Q: How does a binder grip a largely greasy patch of helices and loops with charged residues at its edge?

A: In general, it must fit the nonpolar surface closely enough to exclude water, while leaving the charges paired or solvated. Here the patch belongs to an HPr domain-containing protein from unclassified Caudoviricetes, and the binder is a nanobody. All the structures and binding effects are computed, not measured.

Q: The target is: MTKYKIHFHTPEEVKAFVEFASQQNYDIDISLNHYTIDAKSIMGIFSLDLSKELIITFHCSDEEAKEFYENFQKLLDN

The starting nanobody, numbered sequentially rather than by an antibody scheme, is: QVQLQESGGGLVQAGGSLRLSCAASGSSVGNNPMGWYRQAPGKEREFVAAISPSGLGLYADSVKGRFTISRDNAKNTVYLQMNSLKPEDTAVYYCAVLRLGESGFFYWGQGTQVTVSS

Folding the sequences together gives this model.
């Protein structure tokens, strides 16, 4: 399992993340403190305090997680 | 513990408008995200719109620009304003709220039929 940090600044970033995460065959979780939710759920992400930095957990290889994170960052640049 | 009741559905001609309401009872939902989903005959339920506790809205691409989600926390109610309706919008529309526990739990309304005739 590979973990990354993320901070959502706009609801469009949340939507883009969920859309990209939903294309993947592996599970992805987002957590804040003791709460863990399915990263493929817009409603789940909206239940977390988005003013805080969140933790993404990828249930895949380190290479797959790195590719996801890098590709998502490129998506946000558009 | 939370009950959701949708209203405002009906039959409307293409290009028309409808406003859906979803009143929550049993407890306050002002600190919870709420949303609208829809299910057309022969299709899986699909996301339409969601609104955060602070009022930030998100929309499926198929409805963006035509639908607006809003909430009135004093009335414990969420709304969906649907403009420029198309026959493809025909579906049962479901209101949802997500309440946190260790794993979260969705509460769903009974649904309201929206039919858009051409």
């Amino acid at each position: 399992m590979t973990k990354y940090k993320i901070h959502f600044h706009t609801p469009e970033e949340v939507k883009a993340f969920v859309e990209f995460a939903s294309q993947q065959n592996y599970d992805i979780d987002i957590s804040l403190n003791h709460y863990t939710i399915d990263a493929k759920s817009i409603m789940g992400i909206f239940s977390l305090d988005l003013s805080k930095e969140l933790i993404i957990t990828f249930h895949c290889s380190d290479e797959e997680a790195k590719e996801f994170y890098e590709n998502f960052q490129k998506l946000l640049d558009n | 513990q939370v009950q959701l009741q949708e209203s405002g559905g009906g039959l409307v001609q293409a290009g028309g408008s409808l406003r859906l309401s979803c009143a929550a009872s049993g407890s306050s939902v002002g600190n919870n995200p709420m949303g609208w989903y829809r299910q057309a005959p022969g299709k899986e339920r699909e996301f339409v719109a969601a609104i955060s506790p602070s009022g930030l809205g998100l929309y499926a691409d198929s409805v963006k620009g035509r639908f607006t989600i809003s909430r009135d926390n004093a009335k414990n109610t969420v709304y969906l304003q649907m403009n420029s309706l198309k026959p493809e919008d025909t579906a049962v529309y479901y209101c949802a709220v997500l309440r946190l526990g260790e794993s979260g739990f969705f509460y769903w309304g009974q649904g309201t039929q929206v039919t858009v005739s051409s």

The first step edits the binder: G to R at position 35 and A to Y at position 96. How does it bind compared with the start?

A: More weakly, by prediction, so the start stands. G35 in CDR1 and A96 in CDR3 only graze target M43. The variant has no reliable placement, so crowding by the larger side chains is just a guess.

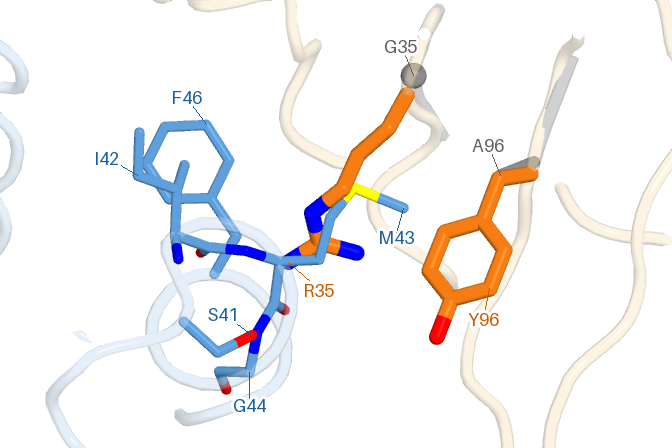
Binder G to R at 35 and A to Y at 96, overlaid on the earlier pose, with old side chains gray, new ones orange, and target residues including M43 blue. Here and below, any dashes link polar atoms that lie close in one sampled model; only those that persist from model to model count as bonds in the text.

Q: What's the verdict on P to R at position 53 with V to I at position 97?

A: Unfavourable, with weaker predicted binding. Binder P53 and V97 hardly reach target F46 and M43, respectively. The new pose is uncertain, and those faint contacts don't explain the loss.

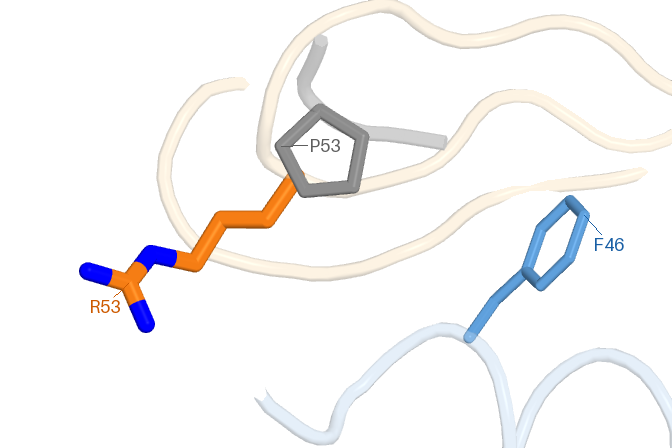
Binder P to R at 53, with target F46.

Q: Give me a call on L to W at position 56: keep, cut, or indifferent?

A: Keep; predicted binding improves greatly. At this CDR2 position, leucine rests against target P11 alone, while tryptophan spreads across target H9, T10, P11, V14, F46 and L50. Its broad ring probably buries enough surface to outweigh a lost salt bridge between binder K64 and target E12.

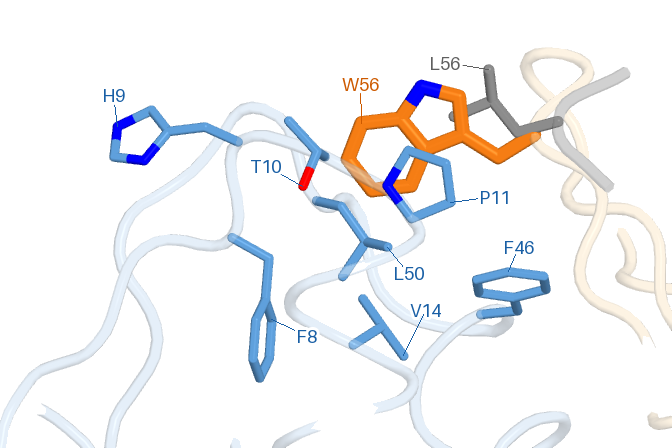
Binder L to W at 56, with target H9, T10, P11, V14, F46 and L50.

Q: With I to P at position 51, is there less affinity than in the best design so far, or more?

A: Far less is predicted, and no dependable pose emerges. Binder I51 only brushes target F46, so proline may be distorting the backbone that supports CDR2.

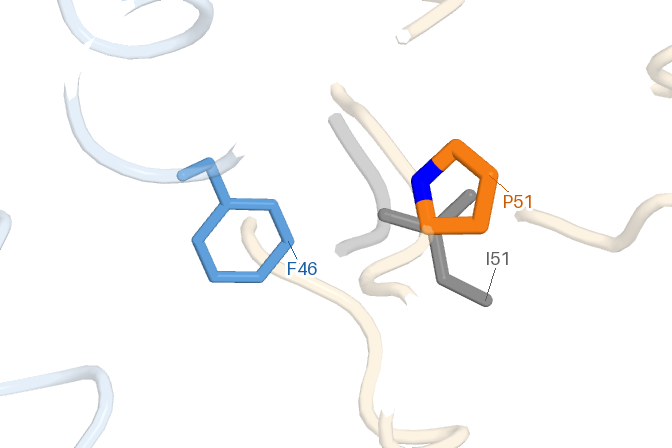
Binder I to P at 51, with target F46.

Q: Describe binding with M to F at position 34 and S to L at position 52.

A: It is modelled as much weaker. Binder M34 scarcely meets target M43, while binder S52 lies against target F46. The variant cannot be placed with confidence, and either edit could be responsible.

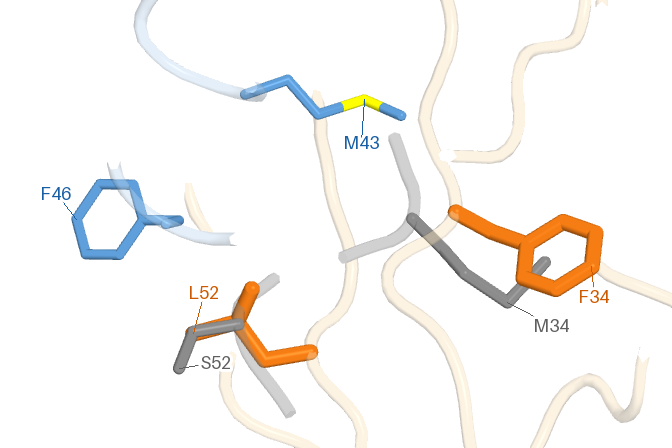
Binder S to L at 52 and M to F at 34, with target M43 and F46.

Q: What's the verdict on L to V at position 58?

A: Favourable: predicted binding improves, and V58 joins W56 in the best design so far. This CDR2 residue still meets target P11, K15, I42 and F46, but gives up target V14. A repulsive pairing of binder K64 with target K15 also disappears. The shorter side chain may let the surfaces settle together better.

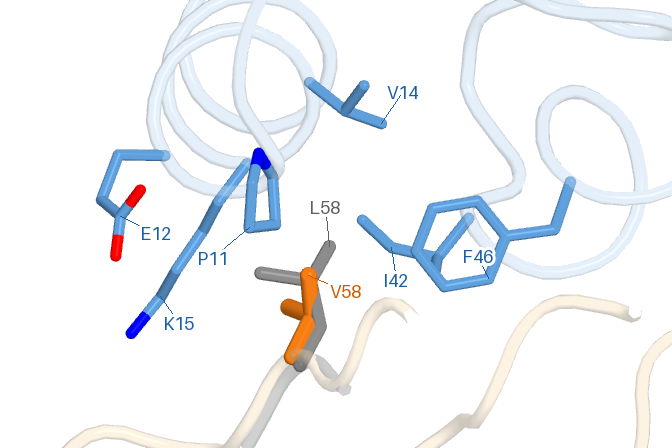
Binder L to V at 58, with target P11, V14, K15, I42 and F46.

Q: Your call on G to T at position 57 with G to P at position 104?

A: Keep both; computed binding improves. Position 57 stays at the fringe of target P11. In CDR3, P104 meets target I37 where glycine had no lasting contact, and binder Y37 now reaches target M43. Replacing flexible glycines may steady the loops, but neither edit can claim the gain alone.

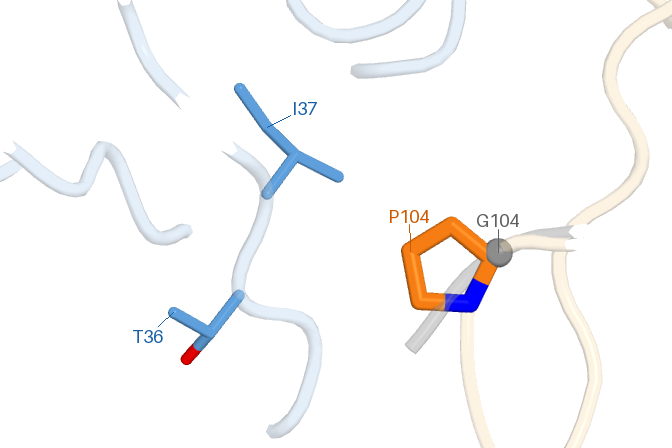
Binder G to P at 104, with target T36 and I37.

Q: Do W to F at position 56 and V to W at position 58 leave less affinity, or more?

A: Much less, by prediction. Binder W56 by now touches target F8 too, whereas F56 holds only target P11. Binder W58 extends to target V18 and E19, and the backbone of binder G101 gains a hydrogen bond to target Y35. However, target K15 loses its hydrogen bond to the binder's Y59 backbone and its salt bridge to binder D61. The new contacts apparently cannot repay the losses.

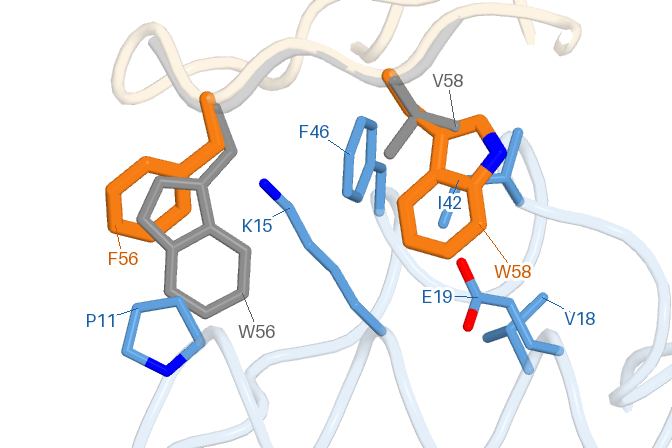
Binder V to W at 58 and W to F at 56, the old binder overlaid on the new pose, with target P11, K15, V18 and E19.

Q: How does the variant with P to H at position 33 bind?

A: Far more weakly, in the model. P33 in CDR1 nestles against target M43, F46 and S47. A larger, polar ring may not fit there, though there is no trustworthy pose to check.

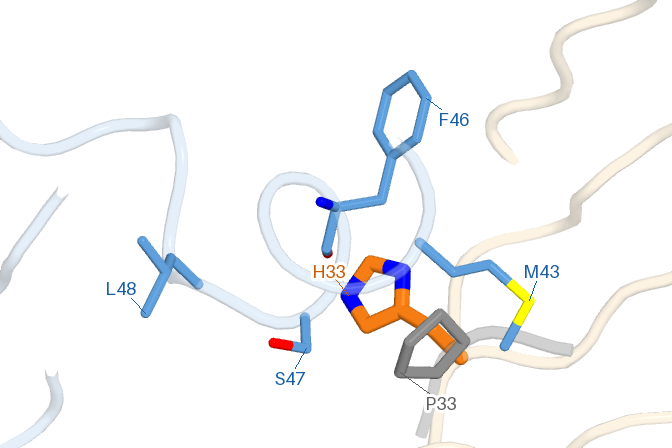
Binder P to H at 33, with target M43, F46 and S47.

Q: And the verdict on P to S at position 104?

A: Neutral. Predicted binding is about unchanged, and P104 stays. Serine lets go of target I37, so that contact seems to matter little. The earlier gain may instead come from binder T57, or simply from replacing glycine at 104.

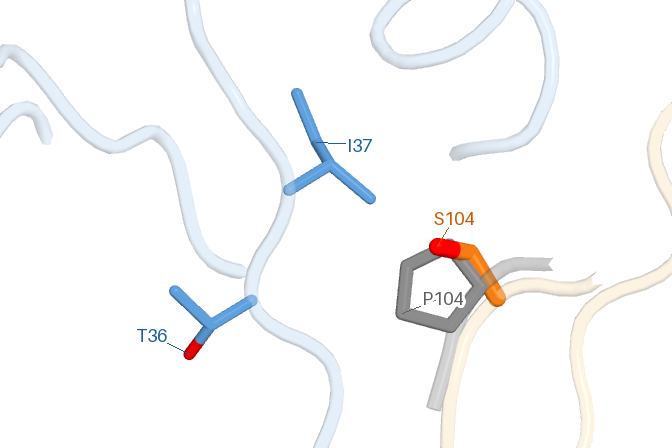
Binder P to S at 104, with target T36 and I37.

Q: Keep, cut, or indifferent on W to M at position 56 with V to L at position 58?

A: Cut; predicted binding worsens sharply. Methionine keeps target T10, P11, F46 and L50 but misses F8, H9 and V14. Leucine regains target V14, yet the binder's Y59 hydrogen bond and P104 contact go. A flexible chain probably replaces a flat ring poorly, though this step also undoes the helpful valine edit.

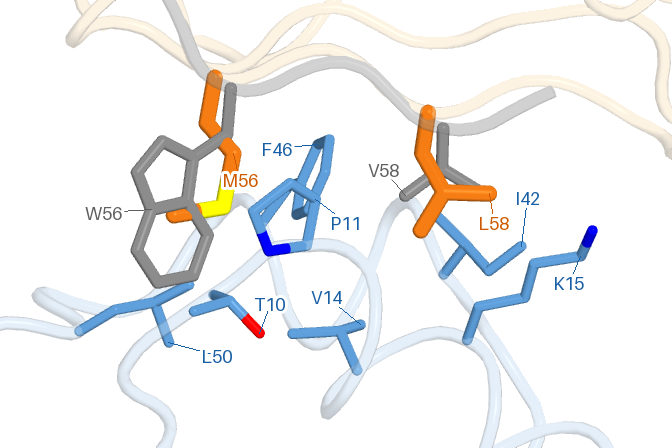
Binder W to M at 56 and V to L at 58, with target P11, V14, K15 and F46.

Q: Does A to Y at position 50 leave less affinity, or more?

A: Far less is expected. A50 in CDR2 sets its methyl group against target F46, probably leaving no room for a ring. The variant's placement is unresolved.

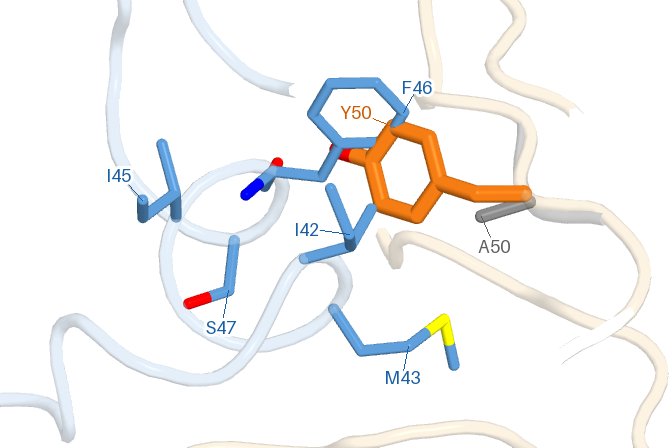
Binder A to Y at 50, overlaid on the earlier pose, with target I42, M43 and F46.

Q: Describe binding with W to Y at position 56 and L to I at position 100.

A: It is predicted to be much weaker. Tyrosine, like phenylalanine, keeps only target P11. In CDR3, I100 adds target I37 to leucine's partners, target Y35 and S47, and binder A96 gains target M43. The shrunken footprint at 56 is the likelier cause, although the edits aren't separated.

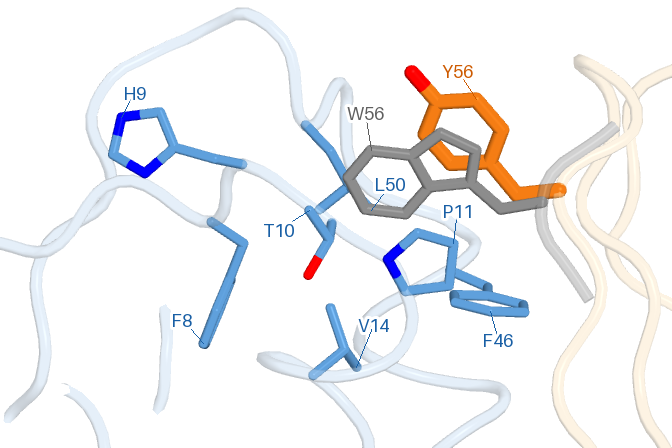
Binder W to Y at 56, with target F8, H9, P11, V14, F46 and L50.

Q: What's the verdict on G to M at position 35 with F to Y at position 106?

A: Strongly unfavourable, by prediction. Binder M35 presses on target M43, which glycine only skimmed, and binder Y106 touches it as phenylalanine did. Meanwhile binder Y37 loses target M43, and binder P104 loses target I37. Either the added bulk or the new hydroxyl could upset this nonpolar cluster.

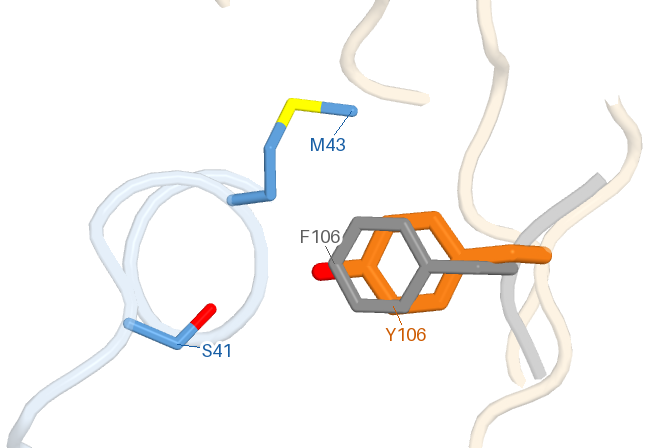
Binder F to Y at 106, with target S41 and M43.

Q: Your call on S to N at position 52?

A: Indifferent; computed binding is essentially flat, so S52 stays. Both side chains lie against target F46, suggesting that another modest polar residue serves about as well.

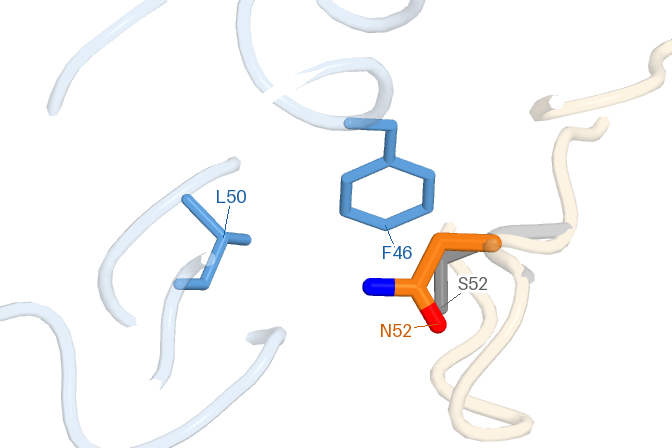
Binder S to N at 52, with target F46 and L50.

Q: Is there less affinity, or more, with I to V at position 51 and F to M at position 106?

A: About the same is predicted, and neither edit is carried forward. Binder position 51 still just brushes target F46, and binder M106 takes over the contact with target M43. Position 106 apparently can do without an aromatic ring.

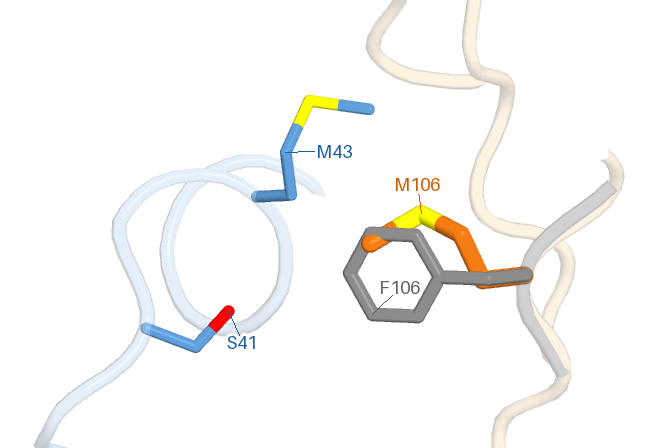
Binder F to M at 106, with target S41 and M43.

Q: How does the variant with P to F at position 33 bind?

A: Much more weakly, by prediction. Proline's fit against target M43, F46 and S47 gives way to an uncertain pose. Since histidine fares similarly, size or the loss of proline's rigidity seems a better explanation than polarity.

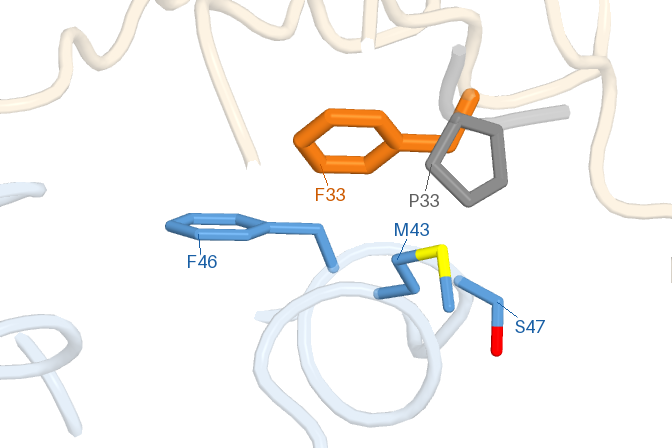
Binder P to F at 33, with target M43, F46 and S47.

Q: What's the verdict on W to L at position 56 with V to H at position 58?

A: Unfavourable, with far weaker modelled binding. Leucine covers just target P11, V14 and F46, and histidine just target I42 and F46. Target K15 loses its links to binder Y59 and D61, and binder P104 leaves target I37. Both thinner packing and lost polar bonds probably contribute.

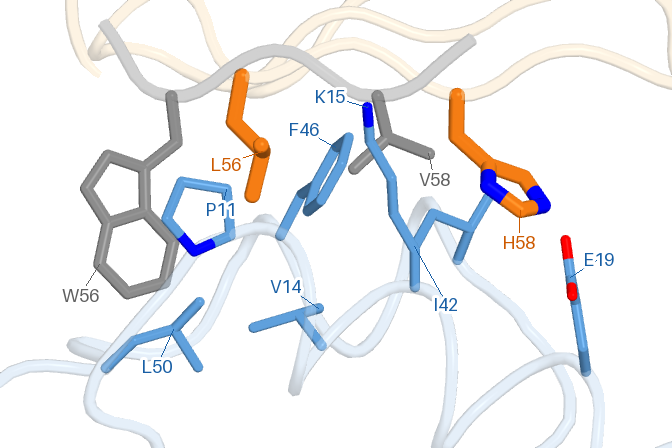
Binder W to L at 56 and V to H at 58, with target P11, V14, K15, I42 and F46.

Q: Keep, cut, or indifferent on S to R at position 52 with Y to W at position 59?

A: Cut; predicted binding worsens greatly. Arginine keeps serine's contact with target F46, adds target L50, and hydrogen bonds to the backbone of target F46 and L48. Binder W59 preserves the backbone bond to target K15, while binder W56 loses target F8. These contacts don't account for so large a drop; partly burying arginine's charge is one possible cost.

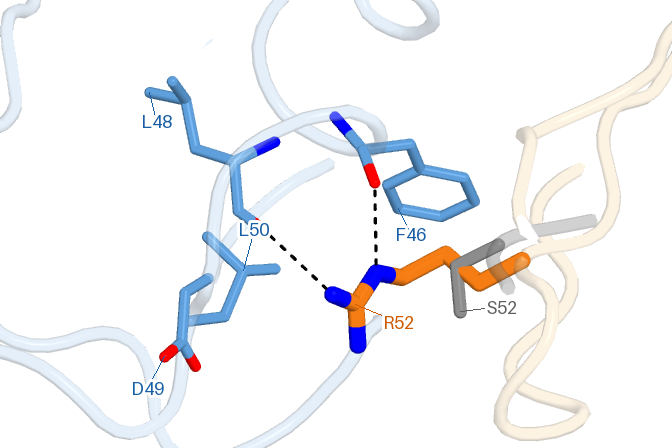
Binder S to R at 52, with target F46, L48 and L50.

Q: Which design comes out best overall?

A: The one with L to W at position 56, G to T at 57, L to V at 58 and G to P at 104. It is predicted to bind far better than the start, with a confidently modelled interface.

Its sequence is: QVQLQESGGGLVQAGGSLRLSCAASGSSVGNNPMGWYRQAPGKEREFVAAISPSGWTVYADSVKGRFTISRDNAKNTVYLQMNSLKPEDTAVYYCAVLRLGESPFFYWGQGTQVTVSS

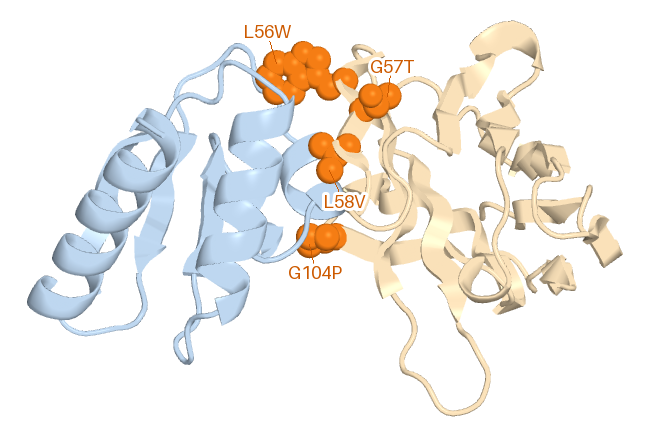
The final complex, with the target pale blue, the binder pale orange, and side chains that differ from the start as orange spheres.

Q: So what does this target want from a binder?

A: The predictions favour broad nonpolar coverage from CDR2: tryptophan at 56 across the target surface around P11, V14, F46 and L50, beside a compact valine at 58. They favour small residues facing target F46, namely proline at binder position 33, alanine at 50, and serine or asparagine at 52. Target M43 sits among binder P33, Y37, L98 and F106, and methionine also appears acceptable at 106. At the edge, the favoured designs pair target K15 with binder D61 and the Y59 backbone.

They disfavour large rings at binder positions 33 and 50, and proline at 51. Replacing W56, enlarging G35 or V58, or putting leucine or arginine at 52 also looks costly, though that evidence comes mostly from paired edits. Extra contacts alone do not ensure better predicted binding.